Interviewer: What is the target here?

Designer: It is MfpA, a pentapeptide repeat protein from Pedobacter, and the sequence we use may be one domain of it. The binder is a nanobody. Structures and outcomes alike are computed: every change in binding we discuss is a prediction, and none has been measured.

Interviewer: Here are the two starting sequences.
Target, MfpA: MNSNYVADKSFEKTDFRTIGLPSGEYEACRFTDCDFSECDFSNFSFTDCEFVDSNLSLVKLIYTGFRDVRFTCCKMMGLHFDQCNDFGLSFSFDKCVLDQSVFFRKKLKKIIFKNCQLK
Starting nanobody: QVQLQESGGGLVQAGGSLRLSCAASGTTISFYVVGWYRQAPGKEREFVATIYDDDLLFYADSVKGRFTISRDNAKNTVYLQMNSLKPEDTAVYYCAVSARGRSSNVYWGQGTQVTVSS

Predicted complex (target, then binder):
Amino acid sequence: MNSNYVADKSFEKTDFRTIGLPSGEYEACRFTDCDFSECDFSNFSFTDCEFVDSNLSLVKLIYTGFRDVRFTCCKMMGLHFDQCNDFGLSFSFDKCVLDQSVFFRKKLKKIIFKNCQLK
Amino acid sequence: QVQLQESGGGLVQAGGSLRLSCAASGTTISFYVVGWYRQAPGKEREFVATIYDDDLLFYADSVKGRFTISRDNAKNTVYLQMNSLKPEDTAVYYCAVSARGRSSNVYWGQGTQVTVSS
């Protein structure tokens, strides 16, 4: 595992599909208009992060940590949130497309969905 | 439209150093992130180092402390200084750049071979 710690960084208008986001722990970071589709976020940790206008469809989420993460206007199709690290799991979705994504059955009512598409 | 040319590869003994260069030509564009990646025979391409336009740096754990990425924006050139080379660093090294803009534009170089003999 290549481990980095990144705090307070904004990532903007970047195509990560072939170059990837470096593996690590991201705290208080904002990702705007980025394309992460089909990237591998396995074992990443995101705390107090915000994804806006970004594409995360088909991202691998094996043991991915999400604590206090907000997704706004994101394309998030085919995600396996049931594979996330469930310790302290906390996220919300506003205006996201979540078609064919899988969630923890027992935790669905603890996840905030606002104006989202979930097919 | 953008062409990337890596240079500086070659054969070096373990413990030695090489400096790779990646020069962009064609249309001058503003690079947001530039990176080095490598692929050894029979293995998947792996991340080595990246530098962002605000000079934020990332390194793979396997090269941290030995490799240094840097750039010269006036020459549209990125460098990878590789010190204390080990045989496991043997690979084809590629540079990649992501341009600023509305479209997803990532450009890859052709690669340069680095061979570290024991």
């Amino acid at each position: 595992m290549n481990s980095n710690y990144v705090a307070d960084k904004s990532f903007e208008k970047t195509d990560f599909r072939t170059i990837g986001l470096p593996s690590g722990e991201y705290e208080a970071c904002r990702f705007t208009d980025c394309d992460f589709s089909e990237c591998d976020f396995s074992n990443f940790s995101f705390t107090d992060c915000e994804f806006v206008d970004s594409n995360l469809s088909l991202v691998k989420l094996i043991y991915t940590g999400f604590r206090d993460v907000r997704f706004t206007c994101c394309k998030m199709m085919g995600l396996h949130f049931d594979q996330c690290n469930d310790f302290g799991l906390s996220f919300s979705f506003d205006k996201c497309v979540l078609d064919q994504s899988v969630f923890f059955r027992k935790k669905l009512k603890k996840i905030i969905f606002k104006n989202c598409q979930l097919k | 439209q953008v062409q990337l040319q890596e240079s500086g590869g070659g054969l070096v003994q373990a413990g030695g150093s090489l400096r790779l260069s990646c020069a962009a030509s064609g249309t001058t564009i503003s690079f947001y992130v530039v990176g080095w990646y490598r692929q050894a025979p029979g293995k998947e391409r792996e991340f080595v180092a990246t530098i962002y336009d605000d000079d934020l740096l990332f390194y793979a754990d396997s090269v941290k402390g030995r490799f240094t990425i840097s750039r010269d924006n006036a020459k549209n050139t990125v460098y990878l200084q590789m010190n204390s080379l080990k045989p496991e660093d043997t690979a084809v090294y590629y540079c990649a750049v992501s341009a600023r803009g509305r479209s997803s534009n990532v450009y890859w170089g052709q690669g340069t071979q680095v061979t570290v003999s024991s």
Where on the target does the nanobody sit?

Designer: On a patch near the target's start. It takes in strand residues Asn4 to Glu12, the loop at Lys13 to Asp15, the helix from Phe16 to Ile19, and Pro22, with Asp33 and Asp35 at one edge. So it offers greasy surface, one prominent lysine (Lys9) and a cluster of acids. Binder numbers simply count along the chain, not by an antibody scheme.

In the starting model, the binder's CDR2 does much of the work. Its tyrosine 52 covers target Lys9 and Phe11, aspartate 54 forms a salt bridge with Lys9, leucine 56 rests on Val6 and Lys9, and phenylalanine 58 covers Asn4, Val6 and Pro22. Tyrosine 32 in CDR1 hydrogen-bonds to the backbone of Ser10. Framework residues tyrosine 37, phenylalanine 47 and tryptophan 108 also make contact.

Interviewer: Start with CDR3. Is binding to the target worse or better with serine 104 to lysine?

Designer: Serine 104 only grazes target Asp15 and Arg17. With lysine, binding is predicted to be better, and this design becomes the baseline. Lysine 104 now lies against Asp15, and its positive charge probably suits that acid.

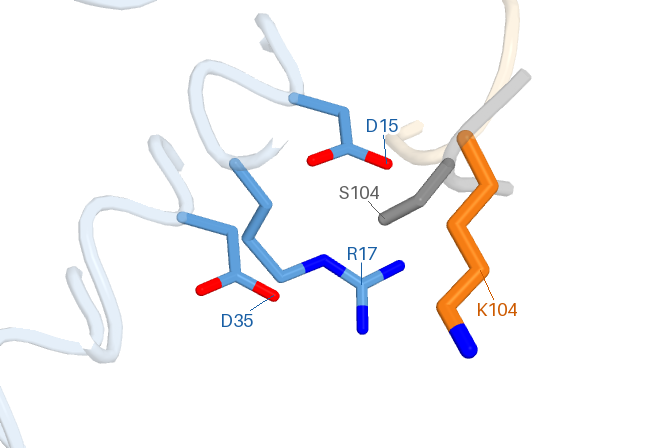
Serine 104 to lysine, with the old side chain gray, the new one orange and target residues Asp15, Arg17 and Asp35 blue. These views use one predicted model apiece and draw its polar contacts as dashes; a bond that most other predictions lack is treated as absent in the text.

Interviewer: Describe the change in predicted affinity resulting from alanine 99 to leucine, also in CDR3.

Designer: Alanine 99 has no steady contact with the target. Predicted affinity rises, so leucine 99 joins the baseline. The leucine makes no steady contact either. What appears is a hydrogen bond between the backbones of binder lysine 104 and target Asp15. The contacts don't show how leucine 99 would bring that about.

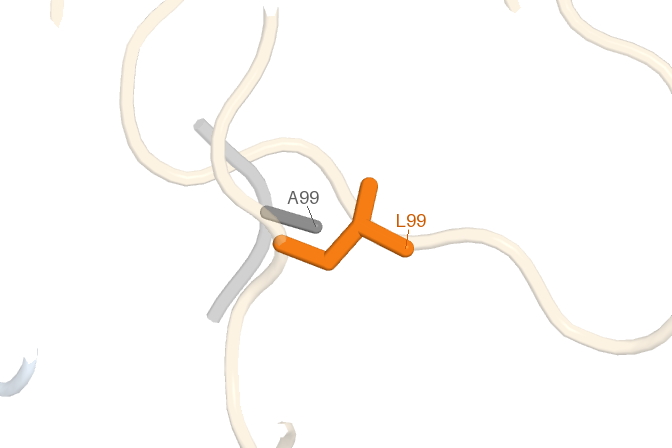
Alanine 99 to leucine, with no target residue close enough to be drawn.

Interviewer: Is the interaction with the target likely to be reinforced by leucine 56 to tyrosine?

Designer: Leucine 56 sits in CDR2, against target Lys9. No, the interaction is likely undermined, and by a large predicted margin, so the baseline keeps leucine. The model gives no trustworthy placement for the tyrosine design, so there are no new contacts to read. One inference is that tyrosine brings a polar hydroxyl and extra bulk to a spot that held a compact, greasy side chain.

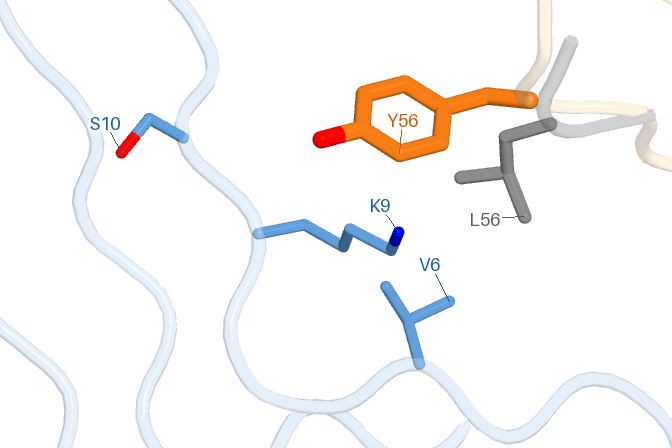
Leucine 56 to tyrosine, near target residues Val6, Lys9 and Ser10.

Interviewer: If we make serine 103 to glycine in CDR3, do we lose affinity?

Designer: Serine 103 makes only a faint contact with target Lys13. Yes, predicted affinity falls, and steeply, so serine stays in the baseline. The complex is no longer modelled with confidence. So slight a contact doesn't explain so large a drop.

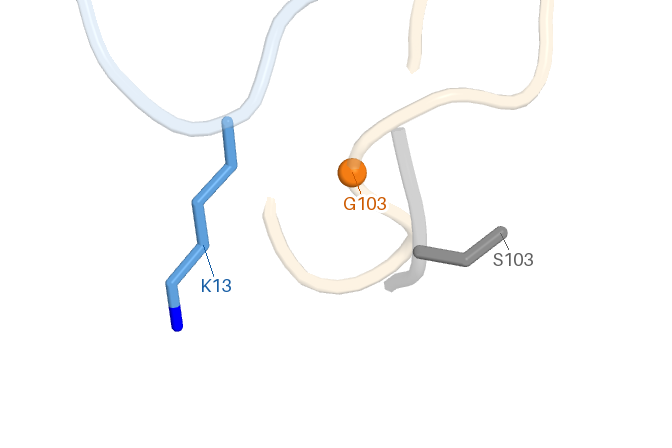
Serine 103 to glycine, near target residue Lys13.

Interviewer: Now two substitutions in one design: valine 34 to alanine and tyrosine 52 to tryptophan. Is binding worse or better?

Designer: Valine 34, in CDR1, has no steady target contact, while tyrosine 52 covers Lys9 and Phe11. Worse, according to the prediction, and the baseline is unchanged. Tryptophan 52 keeps both contacts and adds Phe16. Elsewhere, tyrosine 32 loses its hydrogen bond to the Ser10 backbone. Lysine 104 loses Thr14 and its backbone bond with Asp15, though it gains a bond to the Asp33 backbone. Those losses may outweigh the extra reach, but the pair can't be split into separate effects.

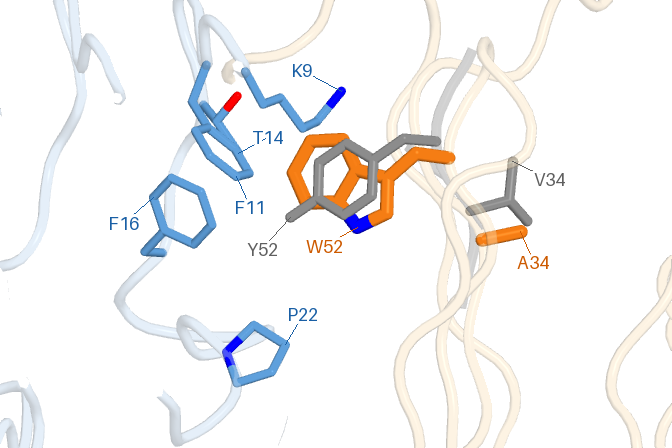
Tyrosine 52 to tryptophan with valine 34 to alanine, near target residues Lys9, Phe11, Thr14, Phe16 and Pro22.

Interviewer: Describe the change in predicted affinity resulting from arginine 102 to leucine.

Designer: Arginine 102, in CDR3, lightly brushes target Lys13. Predicted affinity falls, and arginine stays. Leucine 102 has no steady contact, and the backbone bond between lysine 104 and Asp15 disappears. That lost bond may be part of the reason.

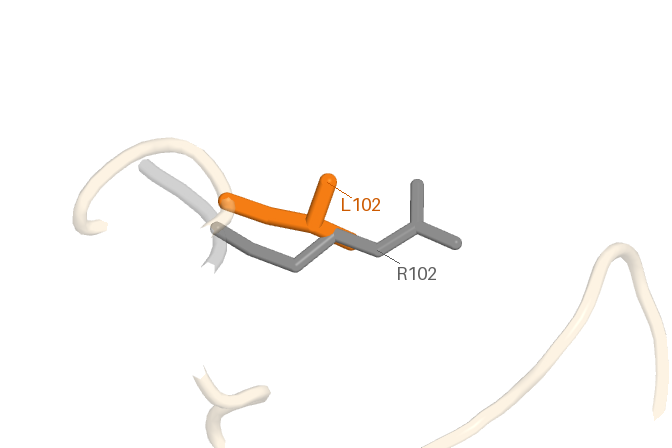
Arginine 102 to leucine, with no target residue close enough to be drawn.

Interviewer: Is the interaction likely to be reinforced by phenylalanine 58 to serine?

Designer: Phenylalanine 58, in CDR2, lies over target Asn4, Val6 and Pro22. No, it is likely undermined, with a large predicted loss, and the baseline keeps phenylalanine. The model finds no reliable pose. Serine is small and polar, so it probably can't replace the greasy cover over Val6 and Pro22.

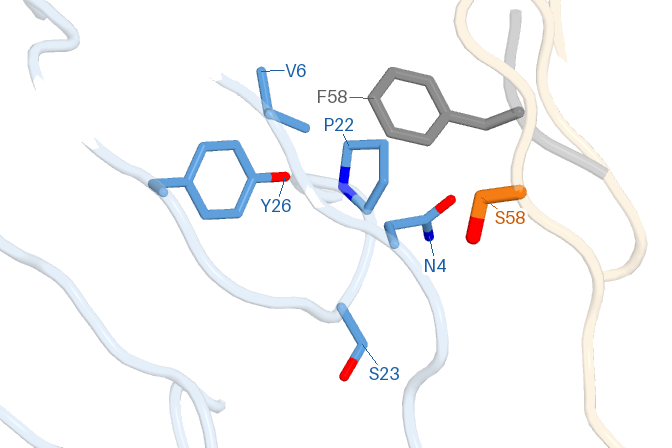
Phenylalanine 58 to serine, near target residues Asn4, Val6, Pro22, Ser23 and Tyr26.

Interviewer: Another pair: isoleucine 29 to tyrosine in CDR1 and serine 98 to glutamine in CDR3. Do we lose affinity?

Designer: Isoleucine 29 has no steady contact, and serine 98 just grazes target Lys13 and Thr14. No, we are predicted to gain affinity, and by a wide margin. Both substitutions enter the baseline.

Glutamine 98 now hydrogen-bonds through its side chain to the backbones of Lys13 and Asp15, and rests on Thr14 and Ile19. Tyrosine 32 trades its bond to the Ser10 backbone for contact and a hydrogen bond with Thr14, and valine 33 meets Ile19. Lysine 104 gives up its contacts with Asp15. Glutamine's longer polar side chain plausibly helps, but tyrosine 29 touches nothing steadily and the two were not tried apart.

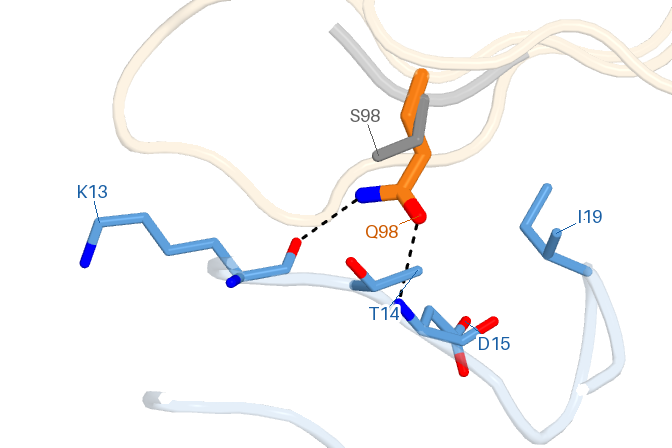
Serine 98 to glutamine, near target residues Lys13, Thr14, Asp15 and Ile19.

Interviewer: With that baseline, is binding worse or better with valine 106 to asparagine?

Designer: Valine 106, in CDR3, nestles against target Asp15, Thr18 and Ile19. Far worse, by the prediction, so valine stays. Asparagine 106 hydrogen-bonds to Thr18 but loses the valine's packing. Tyrosine 52 picks up Lys9, Thr14 and the Glu12 backbone, while tyrosine 32 lets go of Thr14. A likely reason is that a polar side chain is a poor trade for a greasy one beside Ile19.

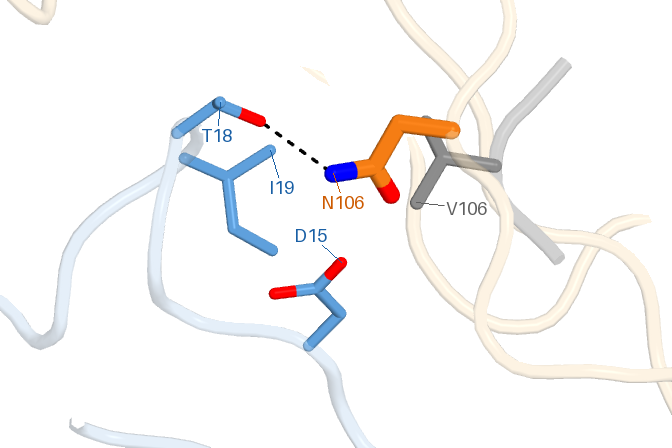
Valine 106 to asparagine, near target residues Asp15, Thr18 and Ile19.

Interviewer: Describe the change in predicted affinity resulting from aspartate 54 to leucine together with phenylalanine 58 to tyrosine.

Designer: Aspartate 54 holds target Lys9 in a salt bridge, and phenylalanine 58 covers Asn4, Val6 and Pro22. Predicted affinity falls heavily, and the baseline keeps both residues. No dependable pose emerges. Leucine can't form a salt bridge, which probably hurts, but the design doesn't show how much of the loss belongs to tyrosine 58.

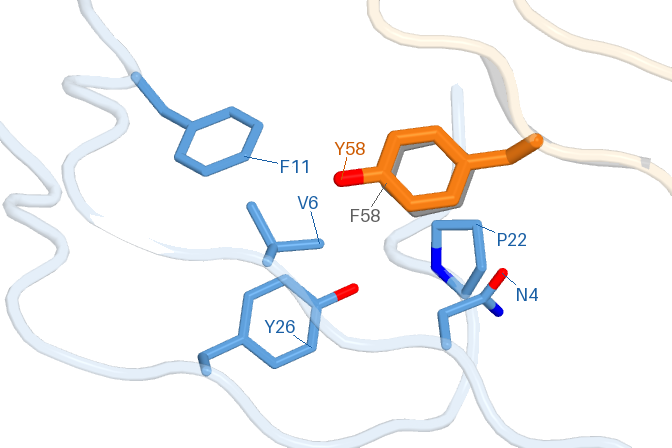
Phenylalanine 58 to tyrosine, laid onto the earlier design's pose, near target residues Asn4, Val6, Phe11, Pro22 and Tyr26.

Interviewer: Is the interaction likely to be reinforced by tyrosine 52 to methionine?

Designer: In this baseline, tyrosine 52 rests on target Phe11. No, it is likely undermined, again by a large predicted margin, and tyrosine remains. The model can't settle on a pose. Methionine is greasy but has no aromatic ring to set against Phe11, which may be what is missed.

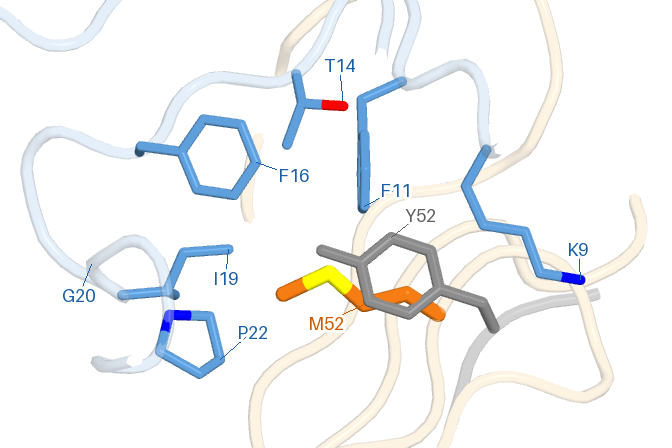
Tyrosine 52 to methionine, near target residues Lys9, Phe11, Thr14, Phe16, Ile19, Gly20 and Pro22.

Interviewer: Back to leucine 56, this time to tryptophan. Do we lose affinity?

Designer: Leucine 56 now touches Lys9 and Phe11. Yes, affinity is predicted to fall, though less drastically than with tyrosine, and leucine stays. Tryptophan 56 meets Val6 and Lys9 but leaves Phe11. Aspartate 54 loses its packing against Lys9, and lysine 104 its bond to the Asp33 backbone. The larger ring system may disturb its neighbors.

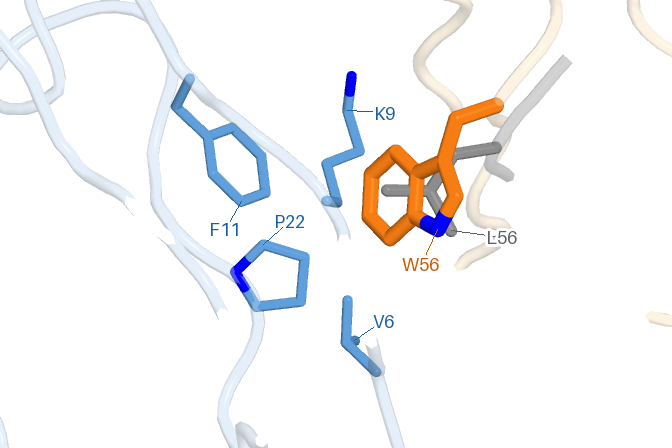
Leucine 56 to tryptophan, near target residues Val6, Lys9, Phe11 and Pro22.

Interviewer: Next, leucine 57 to isoleucine in CDR2, with serine 103 to glycine tried again. Is binding worse or better?

Designer: Leucine 57 has no steady contact, and serine 103 still only skims Lys13. Better, the prediction says, and both substitutions join the baseline. Neither new residue gains a contact of its own. Instead, tyrosine 52 regains Lys9, and lysine 104 settles against Asp15 and Asp35. Glycine 103 did badly alone in an earlier baseline, so its effect may depend on its surroundings. The contacts don't say whether isoleucine 57 or the changed background matters.

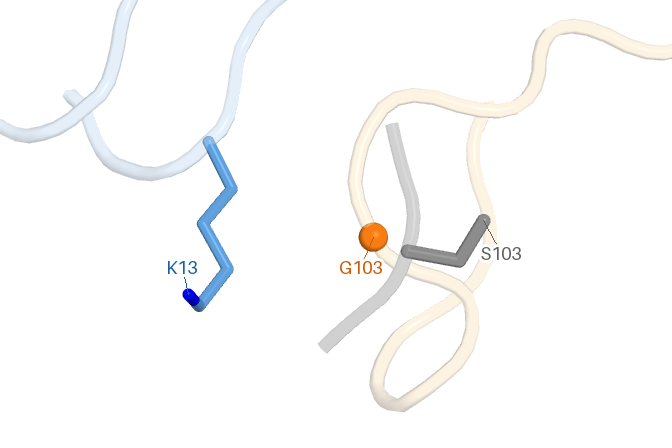
Serine 103 to glycine in the paired design, near target residue Lys13.

Interviewer: Describe the change in predicted affinity resulting from tyrosine 52 to aspartate.

Designer: Tyrosine 52 covers Lys9 and Phe11. Predicted affinity falls sharply, and the baseline holds. No pose can be trusted. Aspartate's charge could suit Lys9, but it offers no greasy or aromatic surface to Phe11, which is the likelier problem.

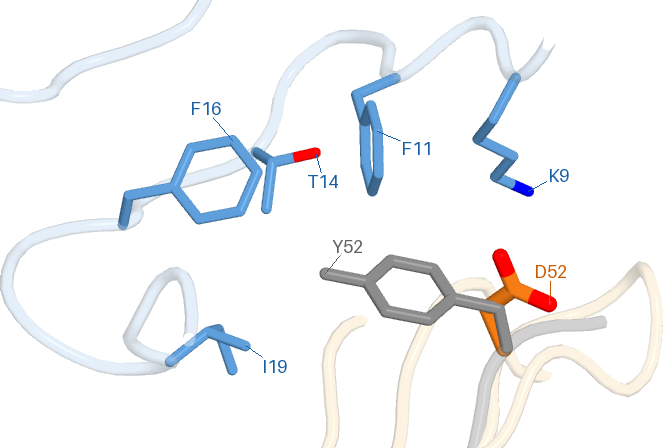
Tyrosine 52 to aspartate, laid onto the earlier design's pose, near target residues Lys9, Phe11, Thr14, Phe16 and Ile19.

Interviewer: Is the interaction likely to be reinforced by phenylalanine 58 to serine combined with lysine 104 to arginine?

Designer: Phenylalanine 58 covers Asn4, Val6 and Pro22. Lysine 104 touches Lys13, Thr14, Asp15 and Asp35, and makes both a salt bridge with Asp33 and a hydrogen bond to its backbone. No, it is likely undermined, with a large predicted loss, so neither change is kept. Serine 58 reaches only Pro22. Arginine 104 keeps the salt bridge but drops Asp35 and the backbone bond. The lost greasy cover at 58 is a plausible cause, since serine there also did badly alone, but arginine's share is unknown.

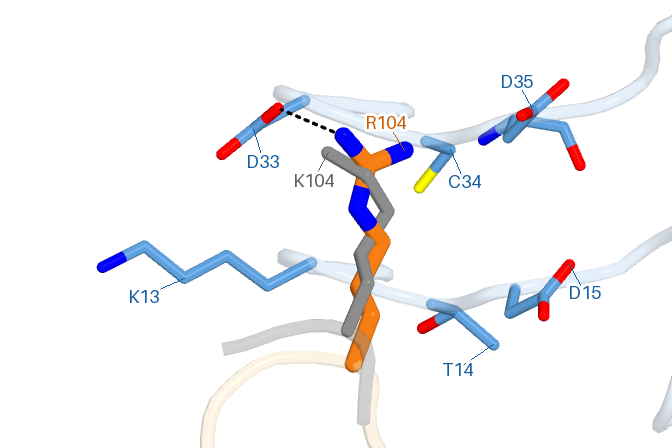
Lysine 104 to arginine, near target residues Lys13, Thr14, Asp15, Asp33, Cys34 and Asp35.

Interviewer: If we make aspartate 54 to leucine and lysine 104 to phenylalanine, do we lose affinity?

Designer: These two residues hold the salt bridges to target Lys9 and Asp33. Yes, affinity is predicted to fall a long way, and the baseline keeps both. The model yields no firm pose. Two charged partners vanish at once, a likely reason, though the design can't rank them.

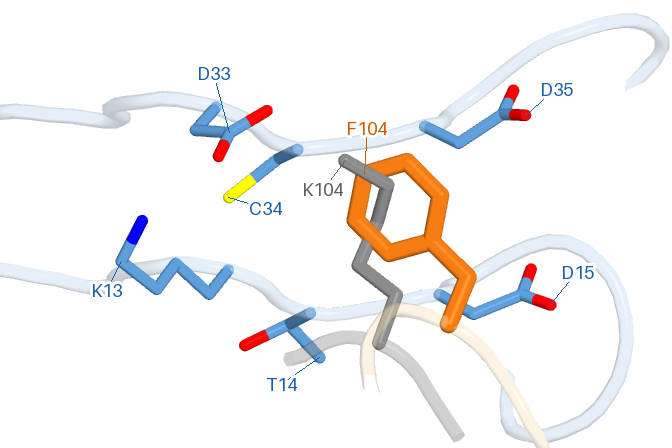
Lysine 104 to phenylalanine, near target residues Lys13, Thr14, Asp15, Asp33, Cys34 and Asp35.

Interviewer: Is binding worse or better with leucine 56 to isoleucine?

Designer: Leucine 56 touches Lys9 and Phe11. Far worse, on the prediction, and leucine stays. Yet isoleucine 56 touches the same two residues. Around it, tyrosine 52 leaves Lys9 for Thr14 and the Glu12 backbone, while tyrosine 32 loses Thr14. The contacts don't account for the size of the drop. Isoleucine is equally greasy, so the difference may lie in its shape.

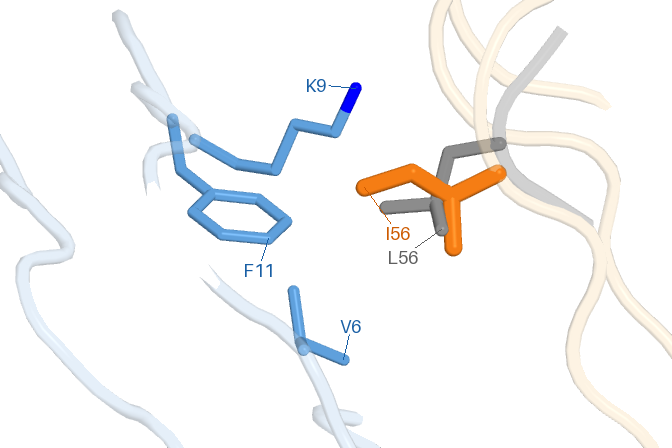
Leucine 56 to isoleucine, near target residues Val6, Lys9 and Phe11.

Interviewer: And phenylalanine 58 to valine: describe the change in predicted affinity.

Designer: The phenylalanine still covers Asn4, Val6 and Pro22. Predicted affinity falls severely, and phenylalanine stays. Again there is no pose to rely on. Valine is greasy but smaller and not aromatic, so it probably leaves part of that surface uncovered.

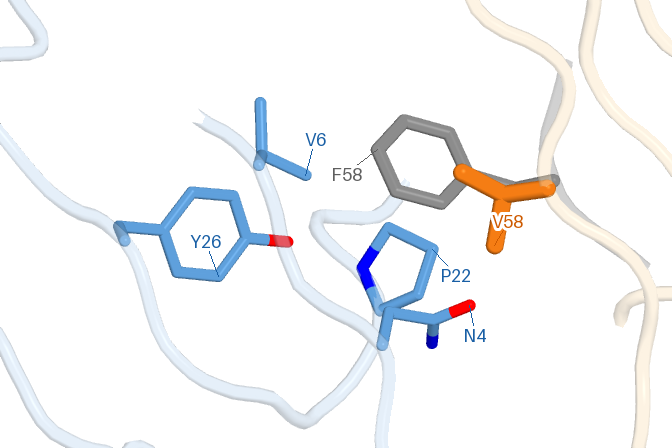
Phenylalanine 58 to valine, laid onto the earlier design's pose, near target residues Asn4, Val6, Pro22 and Tyr26.

Interviewer: Which design is best overall, then?

Designer: The baseline that gained isoleucine 57 and glycine 103. It also carries lysine 104, leucine 99, tyrosine 29 and glutamine 98, and it is predicted to bind far better than the start, with a confidently modelled interface.
Final nanobody: QVQLQESGGGLVQAGGSLRLSCAASGTTYSFYVVGWYRQAPGKEREFVATIYDDDLIFYADSVKGRFTISRDNAKNTVYLQMNSLKPEDTAVYYCAVQLRGRGKNVYWGQGTQVTVSS

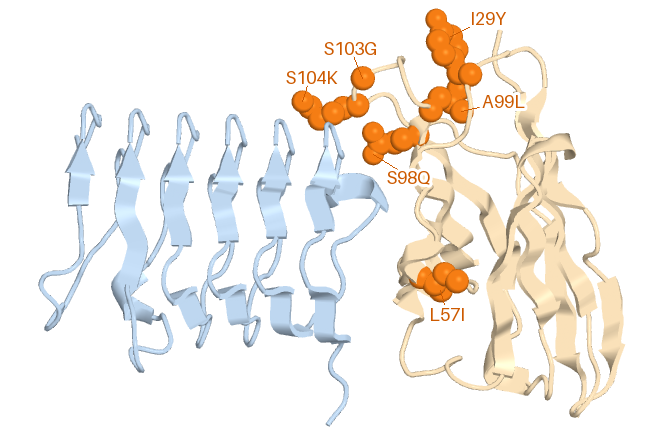
The whole final complex, with the target pale blue, the binder pale orange and the side chains that differ from the start shown as orange spheres.

Interviewer: So what does this target want from a binder?

Designer: The predictions favor a greasy, well-fitted CDR2. Position 58 wants phenylalanine over Asn4, Val6 and Pro22: serine and valine each fail alone, and tyrosine fails in a pair. Position 52 favors tyrosine over Lys9 and Phe11, with methionine and aspartate both far worse. Tryptophan there was tried only alongside another change. Position 56 favors leucine specifically, since tyrosine, tryptophan and isoleucine all lose ground.

Charge matters at the edges. An acid at 54 pairs with Lys9, and a lysine at 104 suits Asp15, Asp33 and Asp35. Replacing either is best avoided, though the evidence against leucine 54, arginine 104 and phenylalanine 104 comes only from paired changes.

In the rest of CDR3, a long polar side chain such as glutamine at 98 looks promising for reaching the Lys13 and Asp15 backbones, although it arrived together with tyrosine 29. Position 106 favors a small greasy residue, valine, over polar asparagine, and arginine 102 is better kept than changed to leucine. Glycine 103 calls for caution: it is predicted to hurt in one background and is part of a gain in another.